The target is chloroplastic 30S ribosomal protein 3 from Chrysochromulina, possibly a single domain of it. The site is mostly helical, with neighboring loops and a little strand, and mixes charged and aromatic side chains.

Target sequence: MKLELKILWSNNFLGLAIDQTSTKCRLPITSYYFWPKTEAWEQLKIELAFKPWIKDREKAHILNSAAEVMNFWRANRNSEPFKEVINHFPDVNIVKINT

Starting antibody Fv: VH: QVQLVQSGAEVKKPGASVKVSCKASGYTDTGLLISWVRQAPGQGLEWMGVILIPDFVNYAQKLQGRVTMTTDTSTSTAYMELRSLRSDDTAVYYCARKTIRPLDVWGQGTTVTVSS VL: DIQMTQSPSSLSASVGDRVTITCRASEDISYRLSWYQQKPGKAPKLLIYAISKLETGVPSRFSGSGSGTDFTLTISSLQPEDFATYYCQQGFFEYTFGQGTKLEIK

A model of the two together, with the target as the first chain:
Amino acid sequence: MKLELKILWSNNFLGLAIDQTSTKCRLPITSYYFWPKTEAWEQLKIELAFKPWIKDREKAHILNSAAEVMNFWRANRNSEPFKEVINHFPDVNIVKINT
Amino acid sequence: QVQLVQSGAEVKKPGASVKVSCKASGYTDTGLLISWVRQAPGQGLEWMGVILIPDFVNYAQKLQGRVTMTTDTSTSTAYMELRSLRSDDTAVYYCARKTIRPLDVWGQGTTVTVSS
Amino acid sequence: DIQMTQSPSSLSASVGDRVTITCRASEDISYRLSWYQQKPGKAPKLLIYAISKLETGVPSRFSGSGSGTDFTLTISSLQPEDFATYYCQQGFFEYTFGQGTKLEIK
């Protein structure tokens, strides 16, 4: 079982959520949080703190990945083709949404 | 184009502190995602820490408690301060920025020499 | 932390040779593997990210492969400018580097 970061990508915001996955199943372990309107990174951190079966190293990795996507979005949301966004984060589930 | 320009060489005595600056140019309106990496003479690269979001810094465990990394967004400058210097802290200190890829832009390096 | 072990520590090769450098992570690092080139007195330069993706401006003779814990950098036909030290780096947690591989002219 490993963690997967899910991203809803828009020019105006990101939606962020975390699933726990295996070859057989997918279990949502957080709600979606929308940034920058909310403090999504902190909200994800708090939700993960209530999941003691997840190793601290895995929590740190997925939260770091969220921060990286958030910074990448801030820098590139208006200038980078979405195909290149996906290619930059092959281990993150990123879906474009039109708004 | 993003460029990172670091402050000049430093010579320090054991027990002192050093603060290295890293100024970003050619890029505006984003938070600085700056990693700091050092390289002792004749040795490999050692990751020191990264500023991931303003007010969130991830430090290498061996340096926790001795290092502080900050940013000043008004000047597009990142800072790394290393305290309680020892002779084995003698190294070239690099800042590197993640824009689209891991560490794709590097500063020129800052030599810090710690000698008694 | 996650240890990154490179092999070999150094090697000698001639212009035109095919060279492989390996990097092993102490645990699974997903796609978070990068390769850097460093020449004496210079800052490192990113070559490859996400295991196999070439950074802009990097010659196609460089390639990366691997998965999980075992990764390889390949130079298909060495050029004079390729003599340098090469580092792998994991981007999973506490972004450690391998110890480096020095590639020297034979």

Binder residues are marked HC (heavy chain) or LC (light chain), and unmarked residues are the target's. Numbering is sequential along each chain. All structures and binding effects here come from computation, not experiment.

## Mutant 1

Q: HC Thr99 grazes Phe72 and Asn76, while LC Phe92 packs on His61 and hydrogen-bonds to it through the backbone. What does HC T99K with LC F92Y do?

A: The modelled interaction gets much stronger, and this becomes the current lead. LC Tyr92 keeps the His61 contacts and adds packing and a hydrogen bond to Glu58. HC Lys99 still only grazes the target, so the new hydroxyl is the likelier cause.

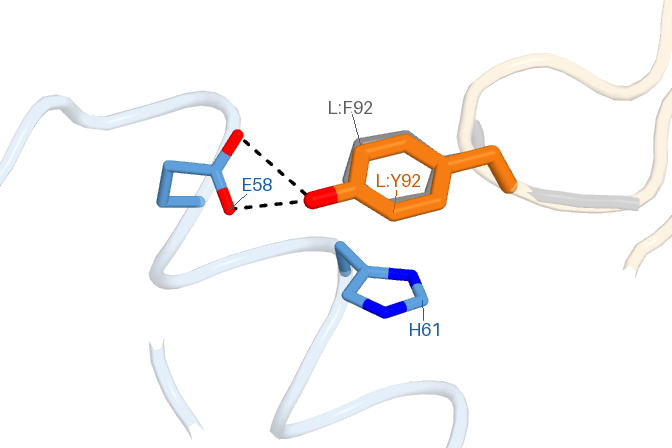
LC F92Y beside Glu58 and His61, with the old side chain gray, the new one orange and target residues blue. These views use one predicted model apiece and draw its polar contacts as dashes; the text goes by what most predictions agree on, which may be fewer bonds.

## Mutant 2

Q: HC Phe56 rests on Trp41. LC Arg32 forms salt bridges with Glu68 and Asp91 and a hydrogen bond with Ser65. How does HC F56S with LC R32Y fare?

A: Computed binding goes down sharply. The pose shifts, and LC Tyr32 hydrogen-bonds to Asp91 but cannot form salt bridges. Losing the positive charge between two acids probably matters.

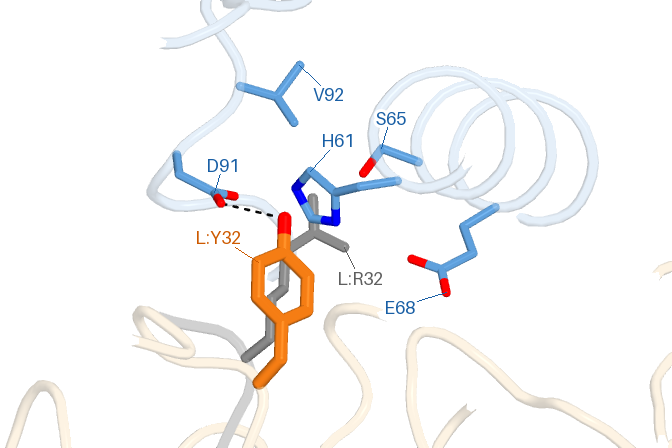
LC R32Y with His61, Ser65, Glu68 and Asp91.

## Mutant 3

Q: HC Leu52 packs on Asn64 and makes a backbone hydrogen bond to Asn71. LC Tyr92 engages Glu58 and His61. What follows from HC L52I with LC Y92F?

A: The mutant is far less likely to bind, by the model, and cannot be placed reliably. The missing hydroxyl may contribute, but the starting design also has LC Phe92, so isoleucine's branching is suspect too.

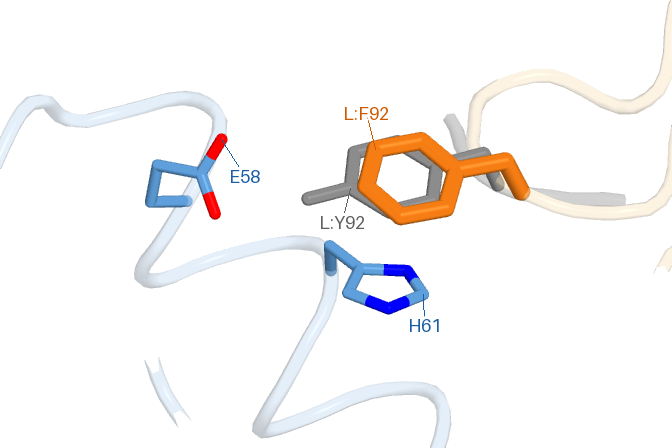
LC Y92F near Glu58 and His61.

## Mutant 4

Q: LC Lys53 brushes Asn87, and LC Tyr95 hydrogen-bonds to Glu68. What is the effect of LC K53E/Y95A?

A: The pair is predicted to be strongly deleterious, with no dependable pose. Alanine cannot bond to Glu68 as tyrosine does, though the charge reversal could also hurt.

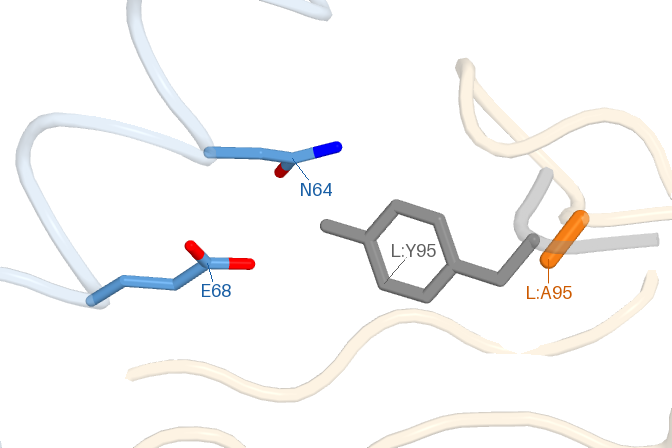
LC Y95A near Asn64 and Glu68.

## Mutant 5

Q: LC Tyr92 contacts Glu58 and His61, and LC Phe93 lies against Arg57 and Ala60. What happens with LC Y92S/F93M?

A: The modelled interaction gets far weaker, and the placement is uncertain. Removing both rings probably costs packing along this helix.

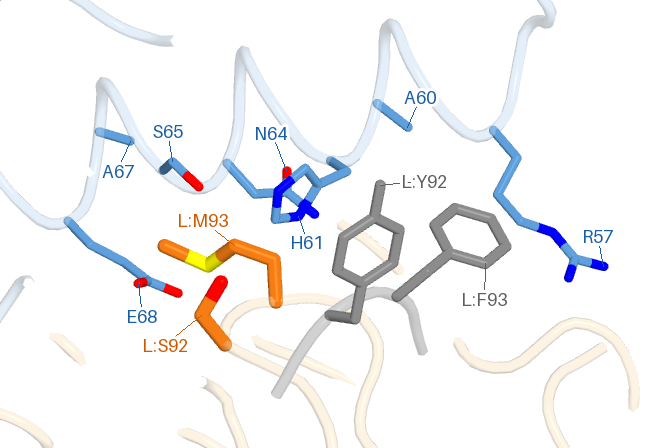
LC Y92S/F93M overlaid on the lead's pose, with Arg57, Ala60 and His61.

## Mutant 6

Q: HC Leu52 touches Asn64 and Asn71, and HC Phe56 touches Trp41. How does HC L52F/F56L compare?

A: It is predicted to be neutral, and the current lead stays. HC Phe52 extends its packing to Ala67 and Glu68, while HC Leu56 still meets Trp41. Both positions seem to allow some hydrophobic exchange.

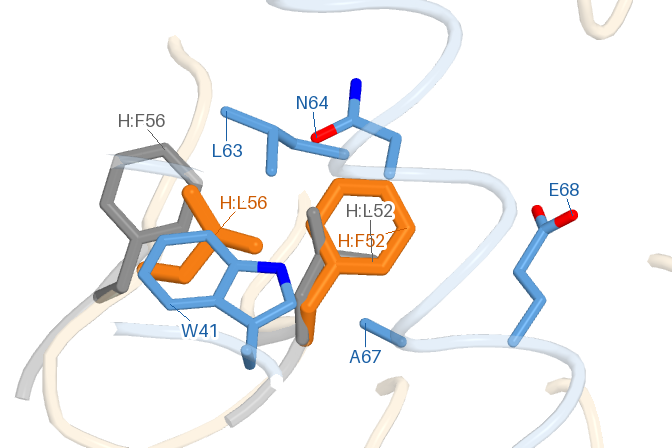
HC L52F/F56L with Trp41, Asn64, Ala67 and Glu68.

## Mutant 7

Q: LC Tyr31 packs on Pro90 and Asp91, and LC Arg32 links Ser65, Glu68 and Asp91. What does LC Y31F/R32S do?

A: Computed binding goes down steeply. LC Phe31 keeps only Asp91, and LC Ser32 scarcely reaches the target. As in mutant 2, the lost salt bridges are a likely cause.

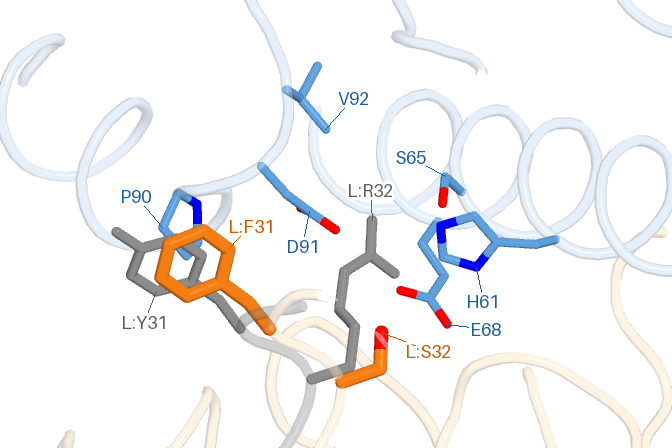
LC Y31F/R32S with Ser65, Glu68, Pro90 and Asp91.

## Mutant 8

Q: HC Ile100 packs on Phe72 and makes a backbone hydrogen bond to His88. LC Ser30 hydrogen-bonds to Asp91. What comes of HC I100G with LC S30R?

A: This mutant is more likely to bind, by the model, and becomes the current lead. LC Arg30 packs on Lys2 and Asp91 and hydrogen-bonds to the Leu3 backbone, despite Lys2's like charge. HC Gly100 gives up the isoleucine's contacts. Arginine's reach may explain the gain, though glycine could also relax the loop.

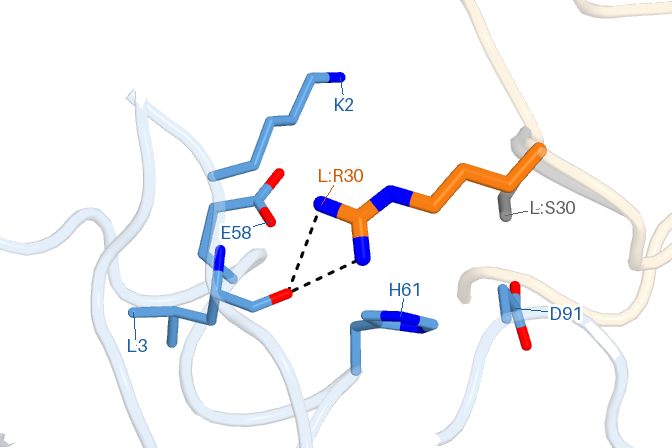
LC S30R with Lys2, Leu3 and Asp91.

## Mutant 9

Q: HC Leu33 touches Glu68 and Asn71; HC Leu52, Asn64, Ala67 and Asn71; LC Tyr31, Pro90 and Asp91; and LC Tyr95, Glu68. How does HC L33I/L52F with LC Y31T/Y95Q fare?

A: The modelled interaction gets weaker. HC Ile33 and LC Gln95 lose Glu68, HC Phe52 loses the Asn71 bond, and LC Thr31 loses Asp91. Together these losses apparently outweigh new salt bridges from HC Lys99 to Glu80 and HC Arg101 to Glu68.

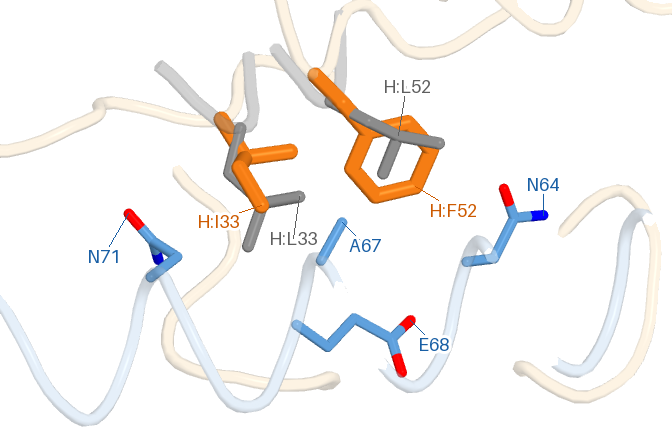
HC L33I/L52F with Asn64, Ala67, Glu68 and Asn71.

## Mutant 10

Q: In the current lead, HC Leu33 packs on Glu68 and Asn71; HC Lys99 on Phe72 and Phe89; LC Tyr31 on Pro90 and Asp91; and LC Lys53 on Asn87. What about HC L33G/K99Y with LC Y31K/K53N?

A: Computed binding stays about level, so the lead is kept. HC Tyr99 packs on Phe72 and Ala75, HC Gly33 loses steady contact, LC Lys31 keeps only Pro90, and LC Asn53 grazes Asn87. Gains and losses may cancel.

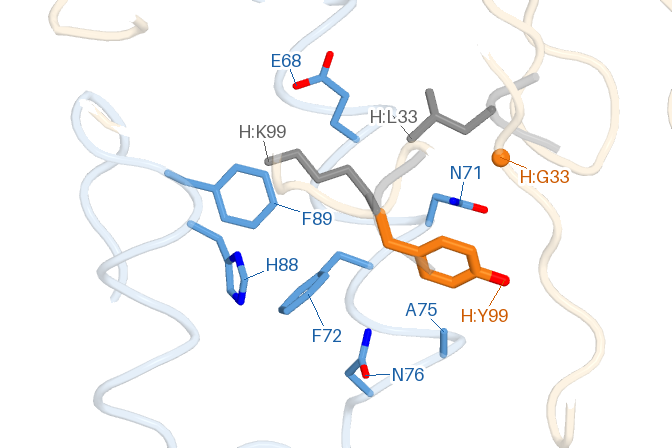
HC L33G/K99Y with Glu68, Asn71, Phe72 and Ala75.

## Mutant 11

Q: HC Lys99 contacts Phe72 and Phe89; LC Ala50, Pro90; LC Lys53, Asn87; and LC Tyr92, Glu58 and His61. What does HC K99Q with LC A50M/K53Y/Y92F bring?

A: The set is predicted to be highly deleterious. LC Met50 still meets Pro90, but HC Gln99 and LC Tyr53 hardly touch the target. LC Phe92 loses its hydrogen bonds to Glu58 and His61, plausibly a major part of the cost.

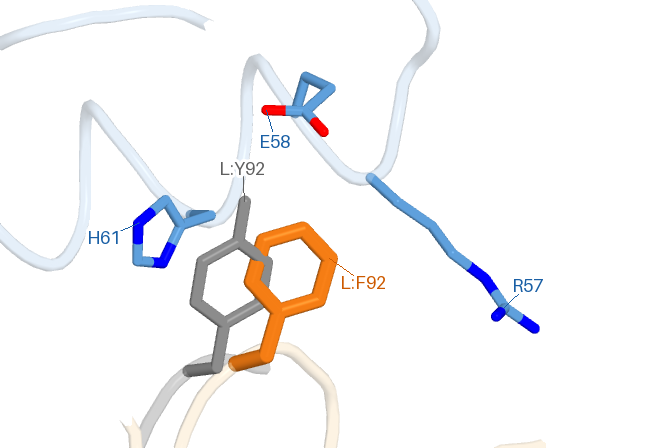
LC Y92F with Arg57, Glu58 and His61.

## Mutant 12

Q: HC Leu32 skims Asn71, and LC Phe93 packs on Arg57 and Ala60. What is the result of HC L32Y with LC F93V?

A: Computed binding goes down. HC Tyr32 remains peripheral, and LC Val93 loses Ala60. Valine is probably too small here, and new LC Arg30 bonds to Glu58 and His61 do not compensate.

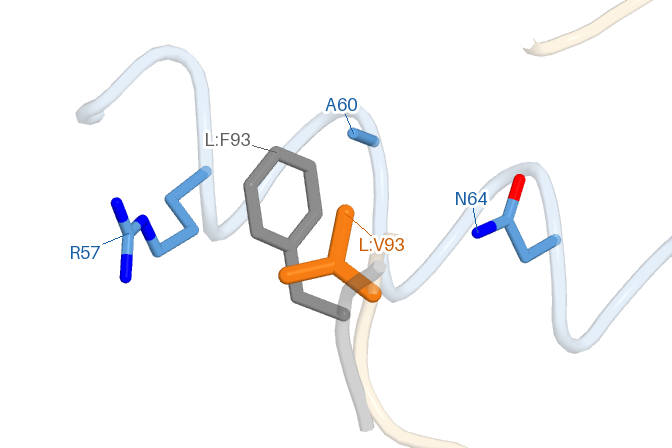
LC F93V near Arg57 and Ala60.

## Mutant 13

Q: LC Tyr92 hydrogen-bonds to Glu58, and LC Tyr95 to Glu68. How does LC Y92F/Y95W compare?

A: By the model, it is much less likely to bind. The new rings pack on His61 and Asn64, but both hydrogen bonds vanish, as does the salt bridge from LC Arg32 to Glu68. Aromatic bulk seems a poor replacement for hydroxyls facing acids.

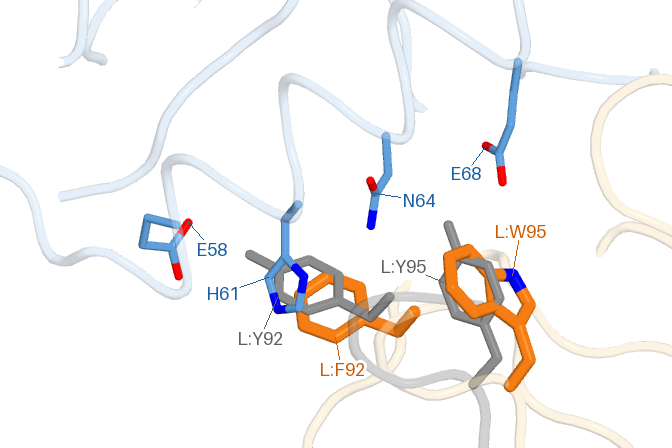
LC Y92F/Y95W with Glu58, His61, Asn64 and Glu68.

## Mutant 14

Q: LC Arg30 reaches Lys2, Leu3 and Asp91, while LC Phe93 covers Arg57 and Ala60. What happens with LC R30H/F93I?

A: The modelled interaction gets much weaker. Both new side chains make only glancing contact, and the Leu3 bond is gone. They probably lack the necessary reach.

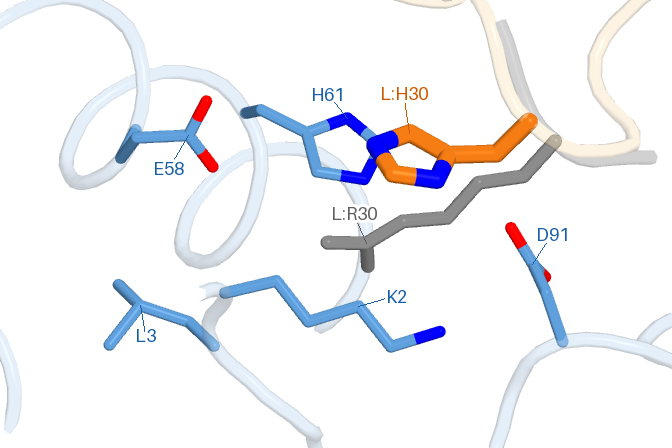
LC R30H with Lys2, Leu3 and Asp91.

## Mutant 15

Q: HC Pro54 has no lasting contact. HC Phe56 packs on Trp41, HC Lys99 on Phe72 and Phe89, and LC Lys53 on Asn87. What does HC P54H/F56Y/K99Y with LC K53N do?

A: The combination is predicted to be beneficial and becomes the current lead. HC Tyr99 packs on Glu68, Phe72 and Phe89, and LC Asn53 hydrogen-bonds to the Asn87 backbone. HC Tyr56 keeps Trp41, while HC His54 brushes Glu39 and Glu42. The added packing and bond may help, but neutral mutant 10 shares HC K99Y and LC K53N, so the accompanying substitutions seem to matter.

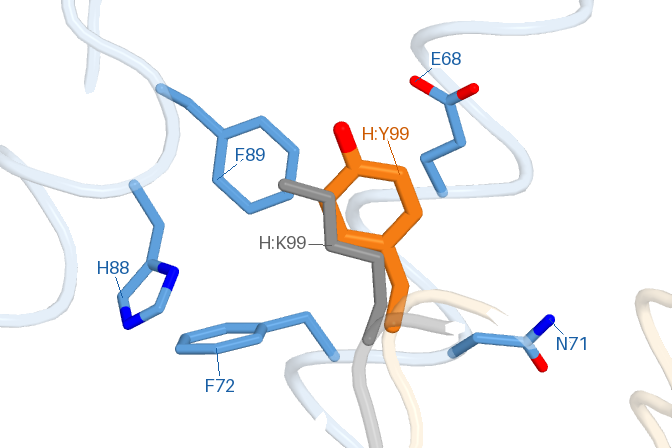
HC K99Y with Glu68, Phe72 and Phe89.

## Mutant 16

Q: LC Tyr92 now hydrogen-bonds to Lys2, Glu58 and His61, and LC Tyr95 to Glu68. What follows from LC Y92H/Y95V?

A: Computed binding goes down drastically, and no reliable pose emerges. Losing both tyrosines probably removes key polar anchors.

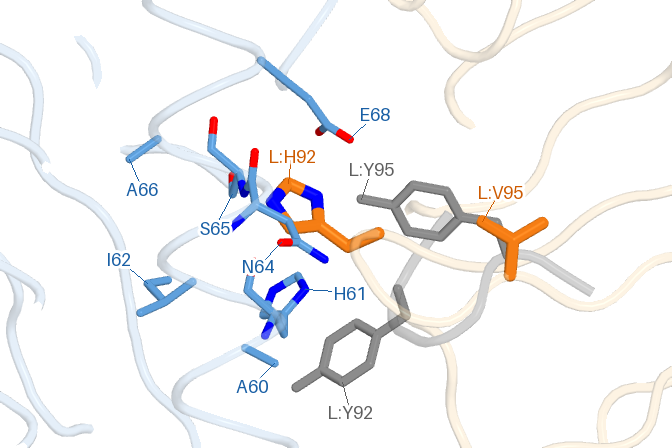
LC Y92H/Y95V overlaid on the lead's pose, with His61, Asn64 and Glu68.

## The final design

Mutant 15 is the best overall, with a confidently modelled interface and far stronger predicted binding than the start. It carries HC P54H/F56Y/T99Y/I100G and LC S30R/K53N/F92Y.

Final sequence: VH: QVQLVQSGAEVKKPGASVKVSCKASGYTDTGLLISWVRQAPGQGLEWMGVILIHDYVNYAQKLQGRVTMTTDTSTSTAYMELRSLRSDDTAVYYCARKYGRPLDVWGQGTTVTVSS VL: DIQMTQSPSSLSASVGDRVTITCRASEDIRYRLSWYQQKPGKAPKLLIYAISNLETGVPSRFSGSGSGTDFTLTISSLQPEDFATYYCQQGYFEYTFGQGTKLEIK

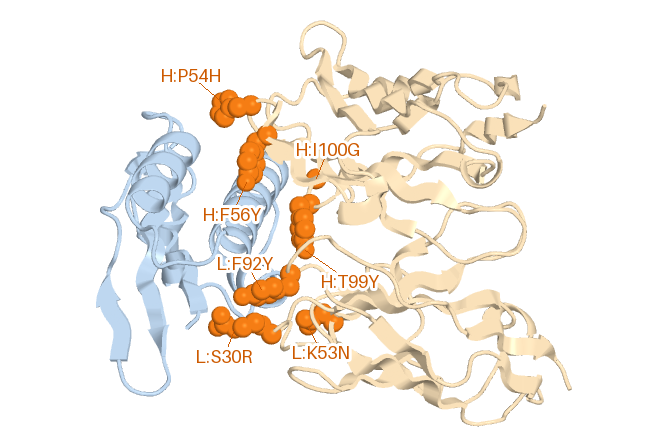
The whole final complex, with the target pale blue, the binder pale orange and side chains that differ from the start as orange spheres.

## What the target wants

Substitutions always come in groups here, so each position's role is inferred. The predictions favor polar partners for the target's acids: LC Arg32 between Glu68 and Asp91, LC Tyr92 at Glu58 and His61, and LC Tyr95 at Glu68. They also favor LC Phe93 against Arg57 and Ala60, and a long LC Arg30 reaching Leu3.

The heavy chain supplies mostly packing, with HC Leu52 at Asn64, HC Ile53 at Ala67 and Met70, a sizeable hydrophobic or aromatic residue at HC 56 against Trp41, and HC Tyr99 against Phe72 and Phe89.

The predictions argue against removing the charge at LC 32, replacing either tyrosine at LC 92 or 95, or shrinking LC 93. Every mutant that does so has weaker computed binding.